Refining a minibinder against a DUF2384 protein

The starting design is a 71-residue minibinder that rests its second helix and the following loop against a DUF2384 domain-containing protein from Synechococcales. All structures and binding changes here are computed predictions, not laboratory measurements.

Target sequence: MAPAIPAPARDAAQEADLGQSFWQRATELGGLDEHQRLAAIEQGWSSSWLAALRQNLHLKPSELEPLVALSEATMARRTREQAALDLVASERLDRLMQVVSQAYGVFEQPGSTEAWLKAPHPLLHQASPLRHCRTAIGAGQVRRLLQALEQGAPV

Starting binder: MSELEREARDAFEDALAGQEGPFPDDAERYARLVFKHHFYVEGGNQYPPPEVREEFIRHAAEAYREWRAAQ

Computed backbone of the complex, before any changes:
């Protein structure tokens, strides 16, 4: 039996033709187990996710570059070629989308989720949660914060 | 009506005006979303004490139940 292609390897534009929004896809990504996540990273995420992130989180290329470790020029080239992203960018996209999925699970509304991810946070030294996702340590801090918010625990 | 109840009902009305659904059957669940948006987003990441949080949620849930009953 051929292994199923995990959702991140699919073109985000082609997934839109199936009636799924970016946020529905984010929810599905948060449900992947580690085997599925590793397989998607090894196969390479579709470059179409770069545009999907920019459009749905309203990011400038300069804001997306440090999140995925790709220059604007490389992002544009990969998009034109409809090429899969390399291992590093795919790992960073996986990490970012896990945070995005978790935040959406807390707020359950696209606008609230985007606003929270982009706003300065006092427990992150007035940096945004999204900015913290530039590193694995920072993304981990954001995920623990979201876990506390989800459970109503003191922060 | 207390000040906190007024605040919760105003936040509920604002959330309702901006949303087309889906509306959960669980009033407390919806009220928690209202609370999170009001304090964590509009309020710039405010973290009120647990008693304030729970009172706010109770009032927002009451408002939601009233609204659902009127539909």
């Amino acid at each position: 039996m051929a292994p199923a292609i995990p959702a991140p390897a699919r073109d985000a534009a082609q997934e839109a033709d199936l009636g799924q929004s970016f946020w529905q896809r984010a929810t599905e990504l948060g449900g992947l187990d580690e085997h599925q996540r590793l397989a998607a990273i090894e196969q390479g995420w579709s470059s179409s996710w770069l545009a999907a992130l920019r459009q749905n989180l309203h990011l400038k290329p300069s804001e997306l570059e440090p999140l995925v470790a790709l220059s604007e020029a490389t992002m544009a080239r990969r998009t034109r070629e409809q090429a899969a992203l390399d291992l590093v960018a795919s790992e960073r996209l996986d990490r970012l989308m896990q945070v995005v999925s978790q935040a959406y699970g807390v707020f359950e509304q696209p606008g609230s989720t985007e606003a929270w991810l982009k706003a300065p946070h006092p427990l992150l030294h007035q940096a945004s949660p999204l900015r913290h996702c530039r590193t694995a340590i920072g993304a981990g801090q954001v995920r623990r914060l979201l876990q506390a918010l989800e459970q109503g625990a003191p922060v | 009506m207390s000040e906190l109840e007024r605040e919760a009902r105003d936040a509920f009305e604002d959330a309702l005006a901006g949303q087309e659904g889906p509306f959960p059957d669980d009033a407390e669940r919806y009220a928690r979303l209202v609370f999170k948006h009001h304090f964590y987003v509009e309020g710039g990441n405010q973290y009120p004490p647990p008693e304030v949080r729970e009172e706010f949620i109770r009032h927002a849930a009451e408002a939601y139940r009233e609204w659902r009953a009127a539909q």

The binder's helix lies along target V106, F107, E108, S112 and L149, while its loop reaches target W116, H121 and V155. Each mutant is made from the template, meaning the best design so far, which changes only when a mutant improves on it.

Binder Y47 hydrogen-bonds to target H121 and lies against H121, L149 and V155, while binder E42 has no steady contact. True or false: E to L at position 42 with Y to F at position 47 would cost some predicted binding.

Result: True, predicted binding is lost. F47 gives up the hydrogen bond and settles against target L149, G152, A153 and P154. The effects of the two mutations cannot be separated here.

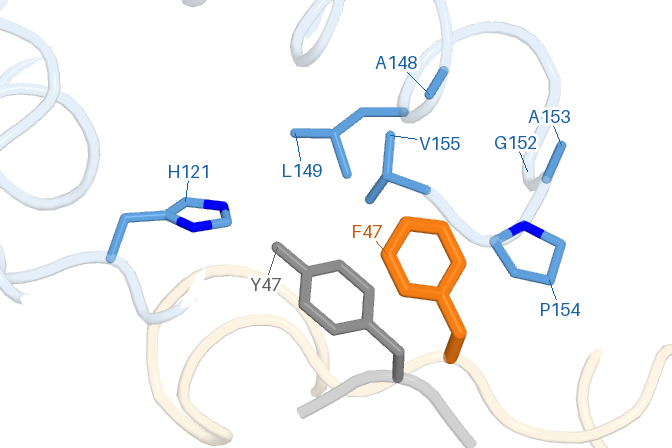
Y to F at position 47, with the old side chain gray, the new one orange and target residues, including H121 and L149, blue. Each close-up shows one of several predicted models, with close polar atoms joined by dashes; the discussion ignores those that don't recur across predictions.

Binder R29 forms a salt bridge with target E108. Is predicted binding increased, decreased or unchanged by R to L at position 29?

Result: Decreased. L29 finds no steady partner, and binder V41 loses touch with target S112. Leucine cannot pair with glutamate's negative charge, which probably explains the drop.

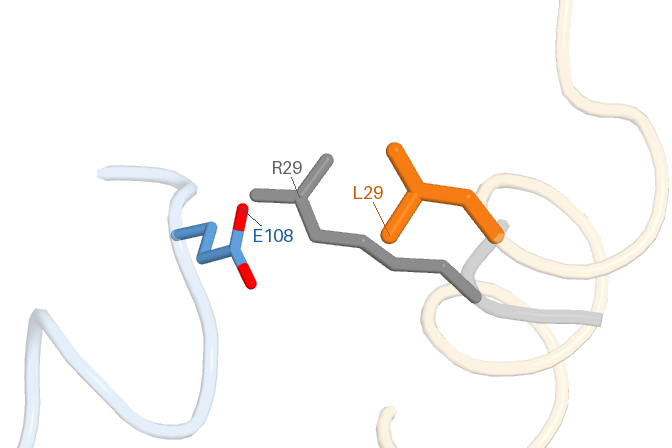
R to L at position 29, beside target E108.

Binder Y40 touches target F107 and L149, V41 touches target F107 and S112, and N45 hydrogen-bonds to target W116 and H121. Would you expect Y to F at position 40, V to R at position 41 and N to H at position 45 to loosen the modelled hold?

Result: Yes, greatly. The binder can no longer be placed reliably, so there are no contacts to show which mutation matters most.

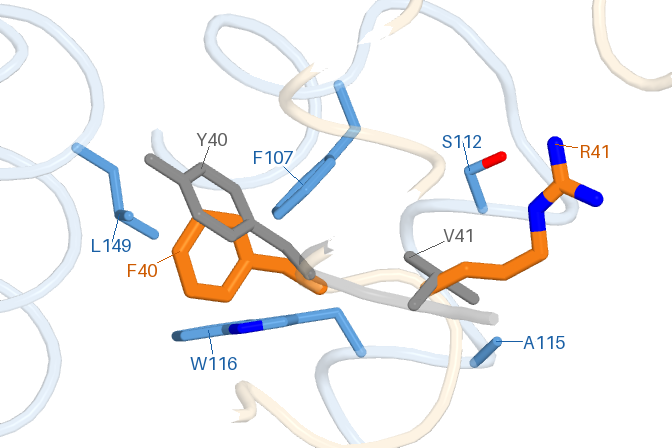
Y to F at position 40 and V to R at position 41, near target F107, W116 and L149.

Besides bonding to target W116 and H121, binder N45 rests on target H121 and P122. Does N to D at position 45 strengthen the predicted hold?

Result: No, it gets weaker. D45 keeps the same partners, and binder V41 even gains target A115 and W116. The contacts do not explain the loss.

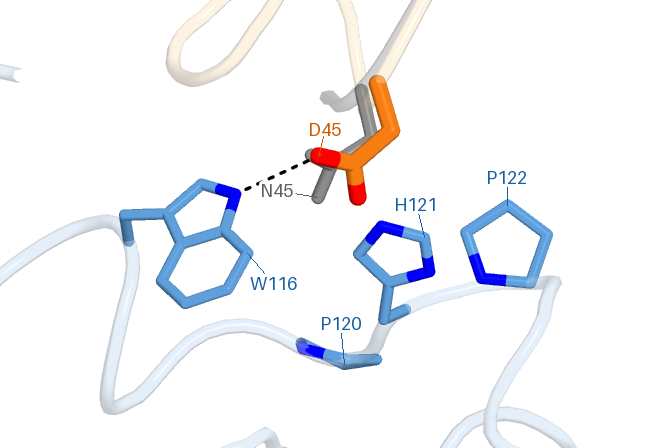
N to D at position 45, near target W116, H121 and P122.

Binder L33 leans on target E108. True or false: L to F at position 33 would cost some predicted binding.

Result: True, predicted binding drops. F33 touches target Q109 instead of E108. A bulky, rigid ring may be a poor match for this polar loop.

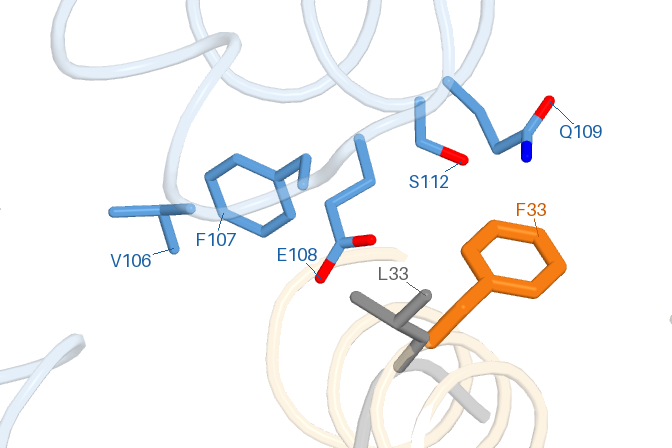
L to F at position 33, near target E108 and Q109.

Binder Y40 covers target F107 and L149, and N45 bonds to target W116 and H121. How would you classify predicted binding after Y to M at position 40 and N to H at position 45: increased, decreased or unchanged?

Result: Sharply decreased. M40 keeps both partners. H45 touches target W116, H121 and P122 but trades the two hydrogen bonds for one to the backbone of target P120. That trade, the loss of the tyrosine ring, or both could be responsible.

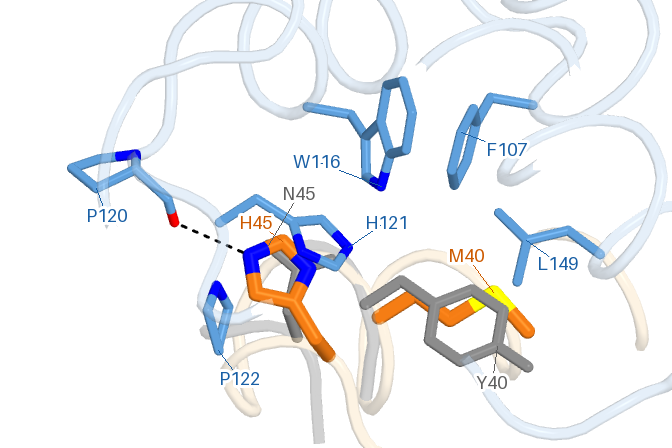
N to H at position 45 and Y to M at position 40, near target F107, W116 and H121.

Binder Y40 and V41 share target F107, while R53, in the third helix, only grazes target G152. Would you expect Y to M at position 40, V to S at position 41 and R to L at position 53 to loosen the predicted hold?

Result: Yes, severely, and no dependable binding arrangement emerges. Thinner hydrophobic cover over target F107 is a plausible cause, though no mutation is isolated.

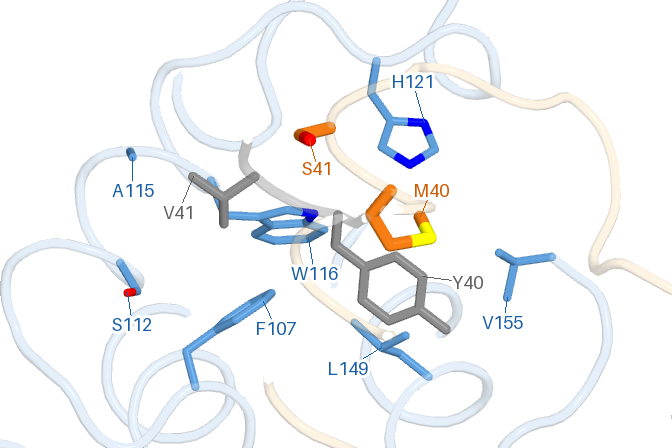
Y to M at position 40 and V to S at position 41, near target F107, S112 and L149.

Binder Y40 sits on target F107 and L149, and R53 brushes target G152. Does Y to K at position 40 with R to K at position 53 strengthen the modelled hold?

Result: No, it gets far weaker, and the binder's placement becomes uncertain. A charge on that hydrophobic patch is probably costly, although position 53 may contribute.

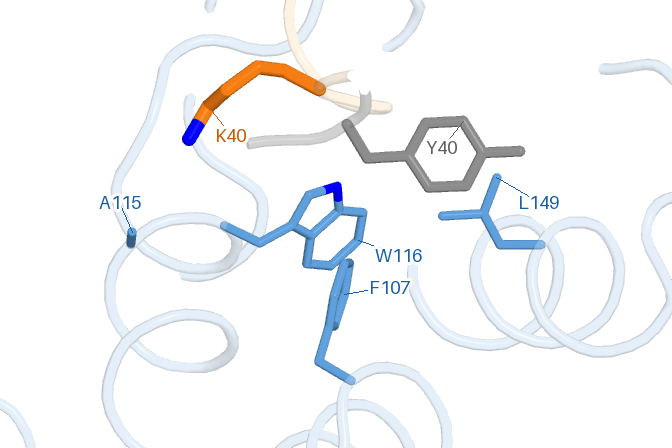
Y to K at position 40, laid onto the template's pose, near target F107 and L149.

Binder Q19 skims target Q109, while K36 lies along target V106 and F107 and hydrogen-bonds to the V106 backbone. True or false: Q to T at position 19 with K to L at position 36 would cost predicted binding.

Result: True, and the loss is large. T19 has no steady contact, and binder Y47 leaves target L149. L36 keeps the packing, but its side chain cannot donate a hydrogen bond, which may account for part of the damage.

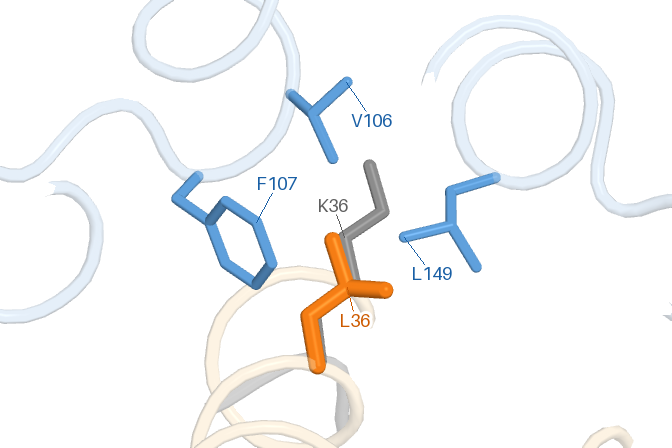
K to L at position 36, near target V106, F107 and L149.

Binder L33 has target E108 as its only steady partner. Is predicted binding increased, decreased or unchanged by L to Q at position 33?

Result: Increased. Q33 still rests on target E108 and now also touches and hydrogen-bonds to target Q109. A flexible amide seems to suit this polar loop better than leucine or phenylalanine. This mutant becomes the template.

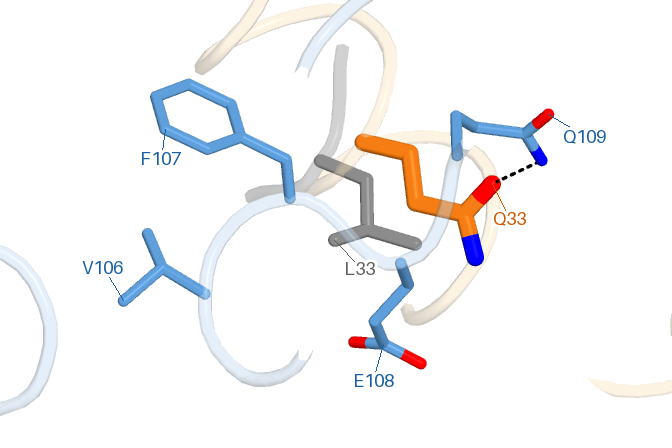
L to Q at position 33, near target E108 and Q109.

Binder G18 and F39, in the first and second helices, make no steady target contact. Would you expect G to E at position 18 and F to Y at position 39 to loosen the predicted hold?

Result: No, it is about the same. Neither new side chain engages the target, which is probably why, and neither is kept.

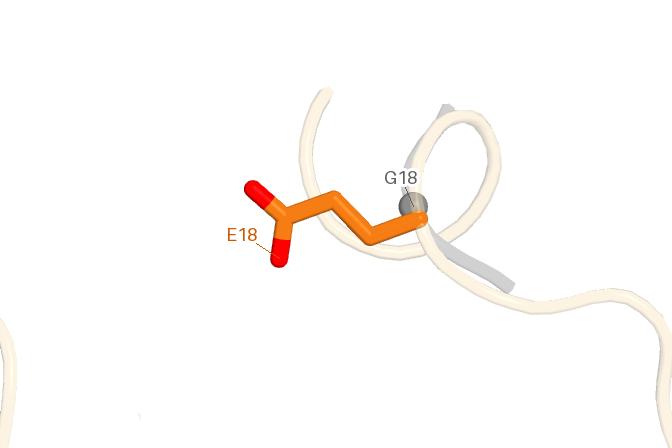
G to E at position 18, with no target residue close enough to draw.

Binder N45 uses its amide to bond to target W116 and H121. Does N to E at position 45 strengthen the predicted hold?

Result: No, it stays roughly where it was, and the template keeps N45. E45 makes both hydrogen bonds and touches target L149 instead of P122. Binder Y47 loses its bond to target H121 but gains target G152 and A153, so gains and losses may cancel.

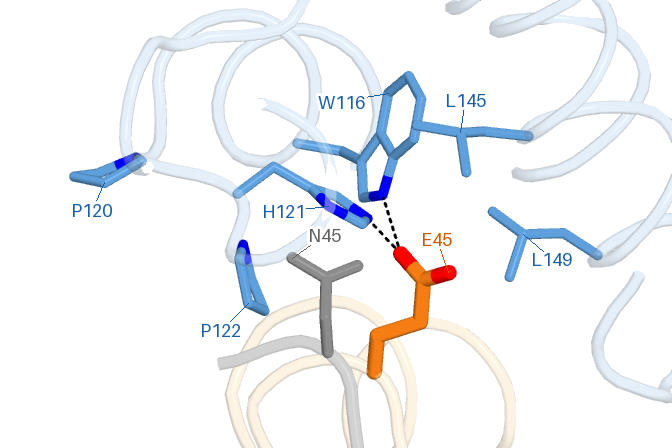
N to E at position 45, near target W116, H121 and L149.

Binder Y47 bonds to target H121 and touches target L149 and V155, while binder E54 has no steady contact. True or false: Y to F at position 47 with E to A at position 54 would cost predicted binding.

Result: False; predicted binding improves, and both mutations enter the template. F47 spreads over target A148, L149, G152, A153 and P154, a largely nonpolar surface that should suit it. Yet F47 fares worse alongside L42 in the starting design, so the accompanying residues appear to matter.

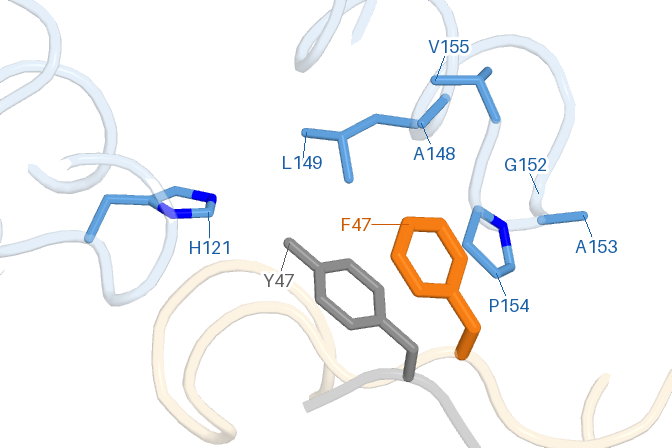
Y to F at position 47, near target A148, L149, G152, A153 and P154.

Binder Q19 and R53 just reach target Q109 and G152 respectively, and binder Y30 has no steady contact. Is predicted binding increased, decreased or unchanged by Q to F at position 19, Y to F at position 30 and R to T at position 53?

Result: Increased, and all three join the template. Only F19 makes steady contact, with target Q109, which binder Q33 releases. Binder E20 now touches target P110 and forms backbone-mediated hydrogen bonds with target Q109 and G111. This new foothold may explain the gain, though no single mutation can be credited.

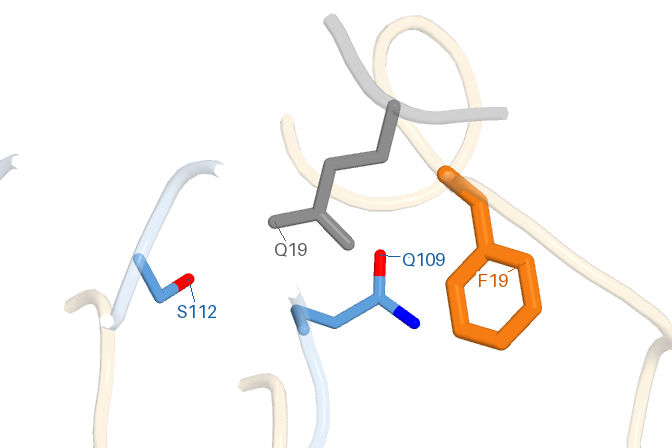
Q to F at position 19, near target Q109 and S112.

Binder F19 meets target Q109, V41 meets target F107, and F47 meets target L149 and G152 through P154. Would you expect F to W at position 19, V to E at position 41 and F to Y at position 47 to loosen the modelled hold?

Result: Yes, drastically, leaving no trustworthy placement. A charge beside target F107 is one suspect, but either enlarged aromatic side chain could also interfere.

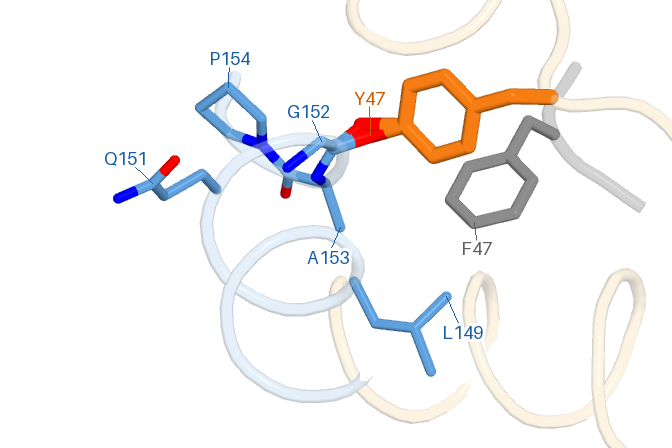
F to Y at position 47, near target L149, G152 and P154.

Binder V41 presses against target F107. Does V to A at position 41 strengthen the predicted hold?

Result: No, it gets much weaker. A41 touches target W116 instead, binder K36 stops packing against target V106, and binder F35, T53 and I57 meet target P154. Removing two methyl groups seems to shift the whole interface, suggesting that valine's bulk helps seat the helix.

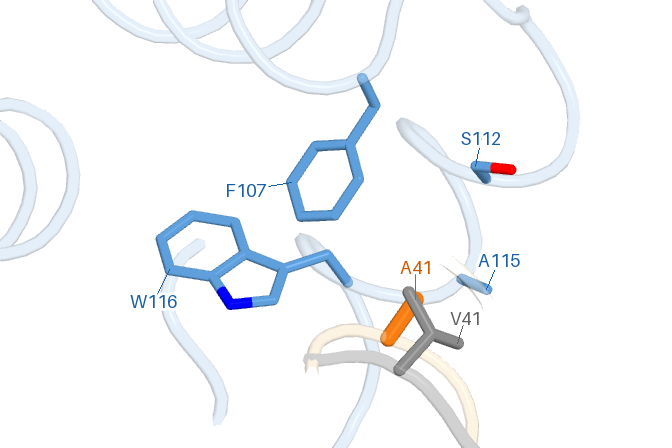
V to A at position 41, near target F107 and W116.

Binder F19 lays its ring against target Q109. True or false: F to V at position 19 would cost some predicted binding.

Result: True, predicted binding falls. V19 still touches target Q109, and binder Q33 regains its bond there, but binder E20 loses its links to target Q109, P110 and G111. The ring probably helps position the binder's loop for those contacts.

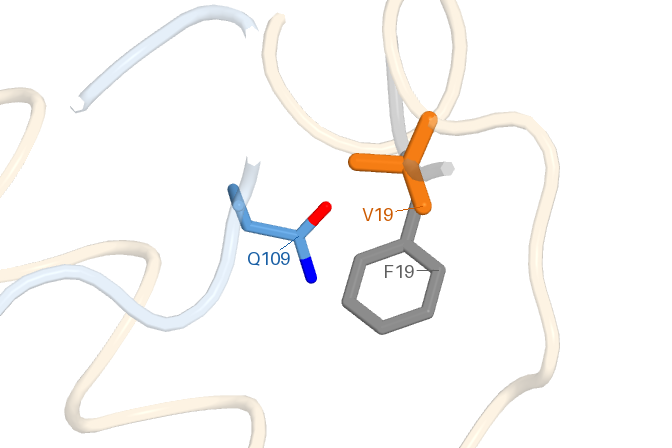
F to V at position 19, beside target Q109.

Binder R29 pairs its charge with target E108, which binder Q33 also touches. How would you classify predicted binding after R to H at position 29 and Q to N at position 33: increased, decreased or unchanged?

Result: Greatly decreased. Both shorter side chains still reach target E108, but a hydrogen bond replaces the salt bridge, and binder E20 loses its bond to target G111. Lost charge and reduced reach may both count.

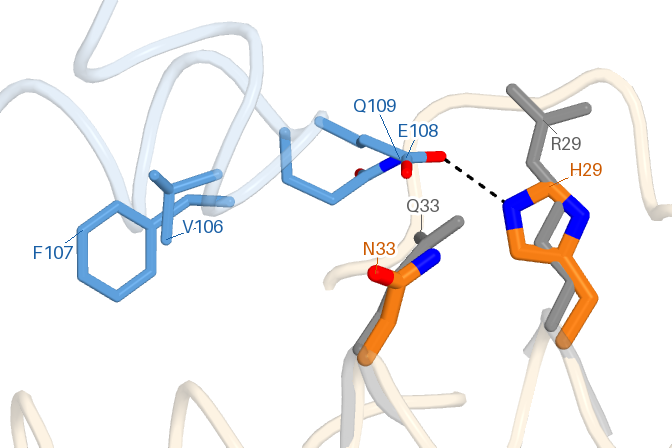
Q to N at position 33 and R to H at position 29, near target E108 and Q109.

Binder E20 engages target Q109, P110 and G111, while K36 holds target V106 and F107. Would you expect E to A at position 20 and K to L at position 36 to loosen the predicted hold?

Result: Yes, by a wide margin, and the modelled complex is too uncertain to read. Both mutations remove side chains that can hydrogen-bond to the target's backbone, a likely shared cause.

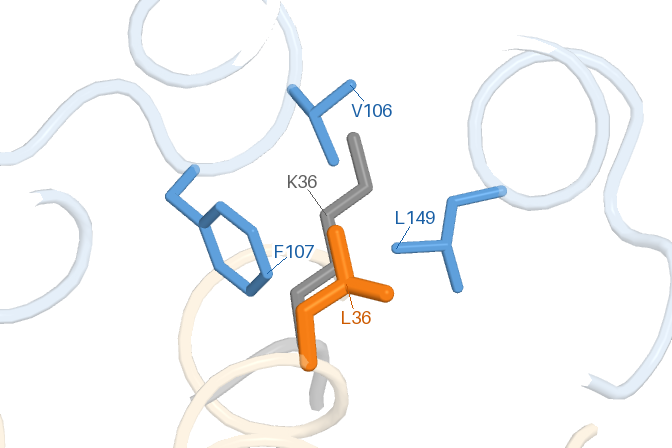
K to L at position 36, near target V106, F107 and L149.

The best design overall carries F19, F30, Q33, F47, T53 and A54. It is predicted to bind far better than the start, with a confidently modelled interface.

Final binder: MSELEREARDAFEDALAGFEGPFPDDAERFARQVFKHHFYVEGGNQFPPPEVTAEFIRHAAEAYREWRAAQ

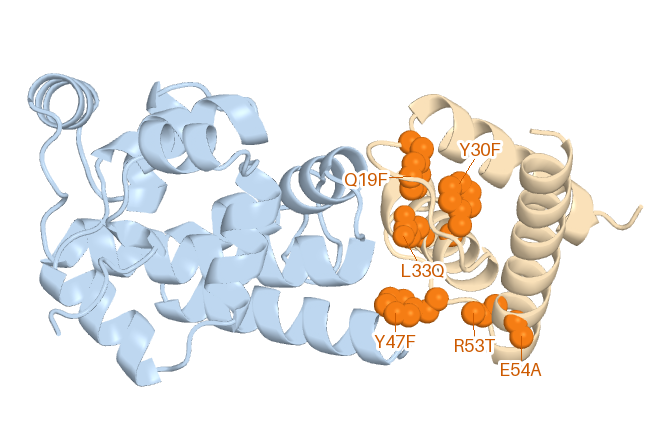
The final complex, with the target pale blue, the binder pale orange and side chains that differ from the start as orange spheres.

What does this target want from a binder? The predictions favor a hydrophobic center, with binder Y40 over target F107 and L149, and V41 against target F107. The evidence for valine is direct, whereas tyrosine is only ever replaced alongside other residues. Binder F47 extends the nonpolar contact toward target P154, though its benefit is not isolated.

Around that center, they favor polar side chains on the binder: positive R29 for target E108, flexible Q33 beside it, K36 for the backbone of target V106, and N45 for target W116 and H121, with glutamate tolerated in its place. Binder H37 bonds to target S112 but is untested. An aromatic F19 appears to support binder E20 against target Q109 through G111.

The predictions disfavor shrinking binder V41 or F19, removing the charge at position 29, phenylalanine at 33 and aspartate at 45. Combinations that put a charge at position 40 or 41, leucine at 36 or histidine at 45 also fare very poorly.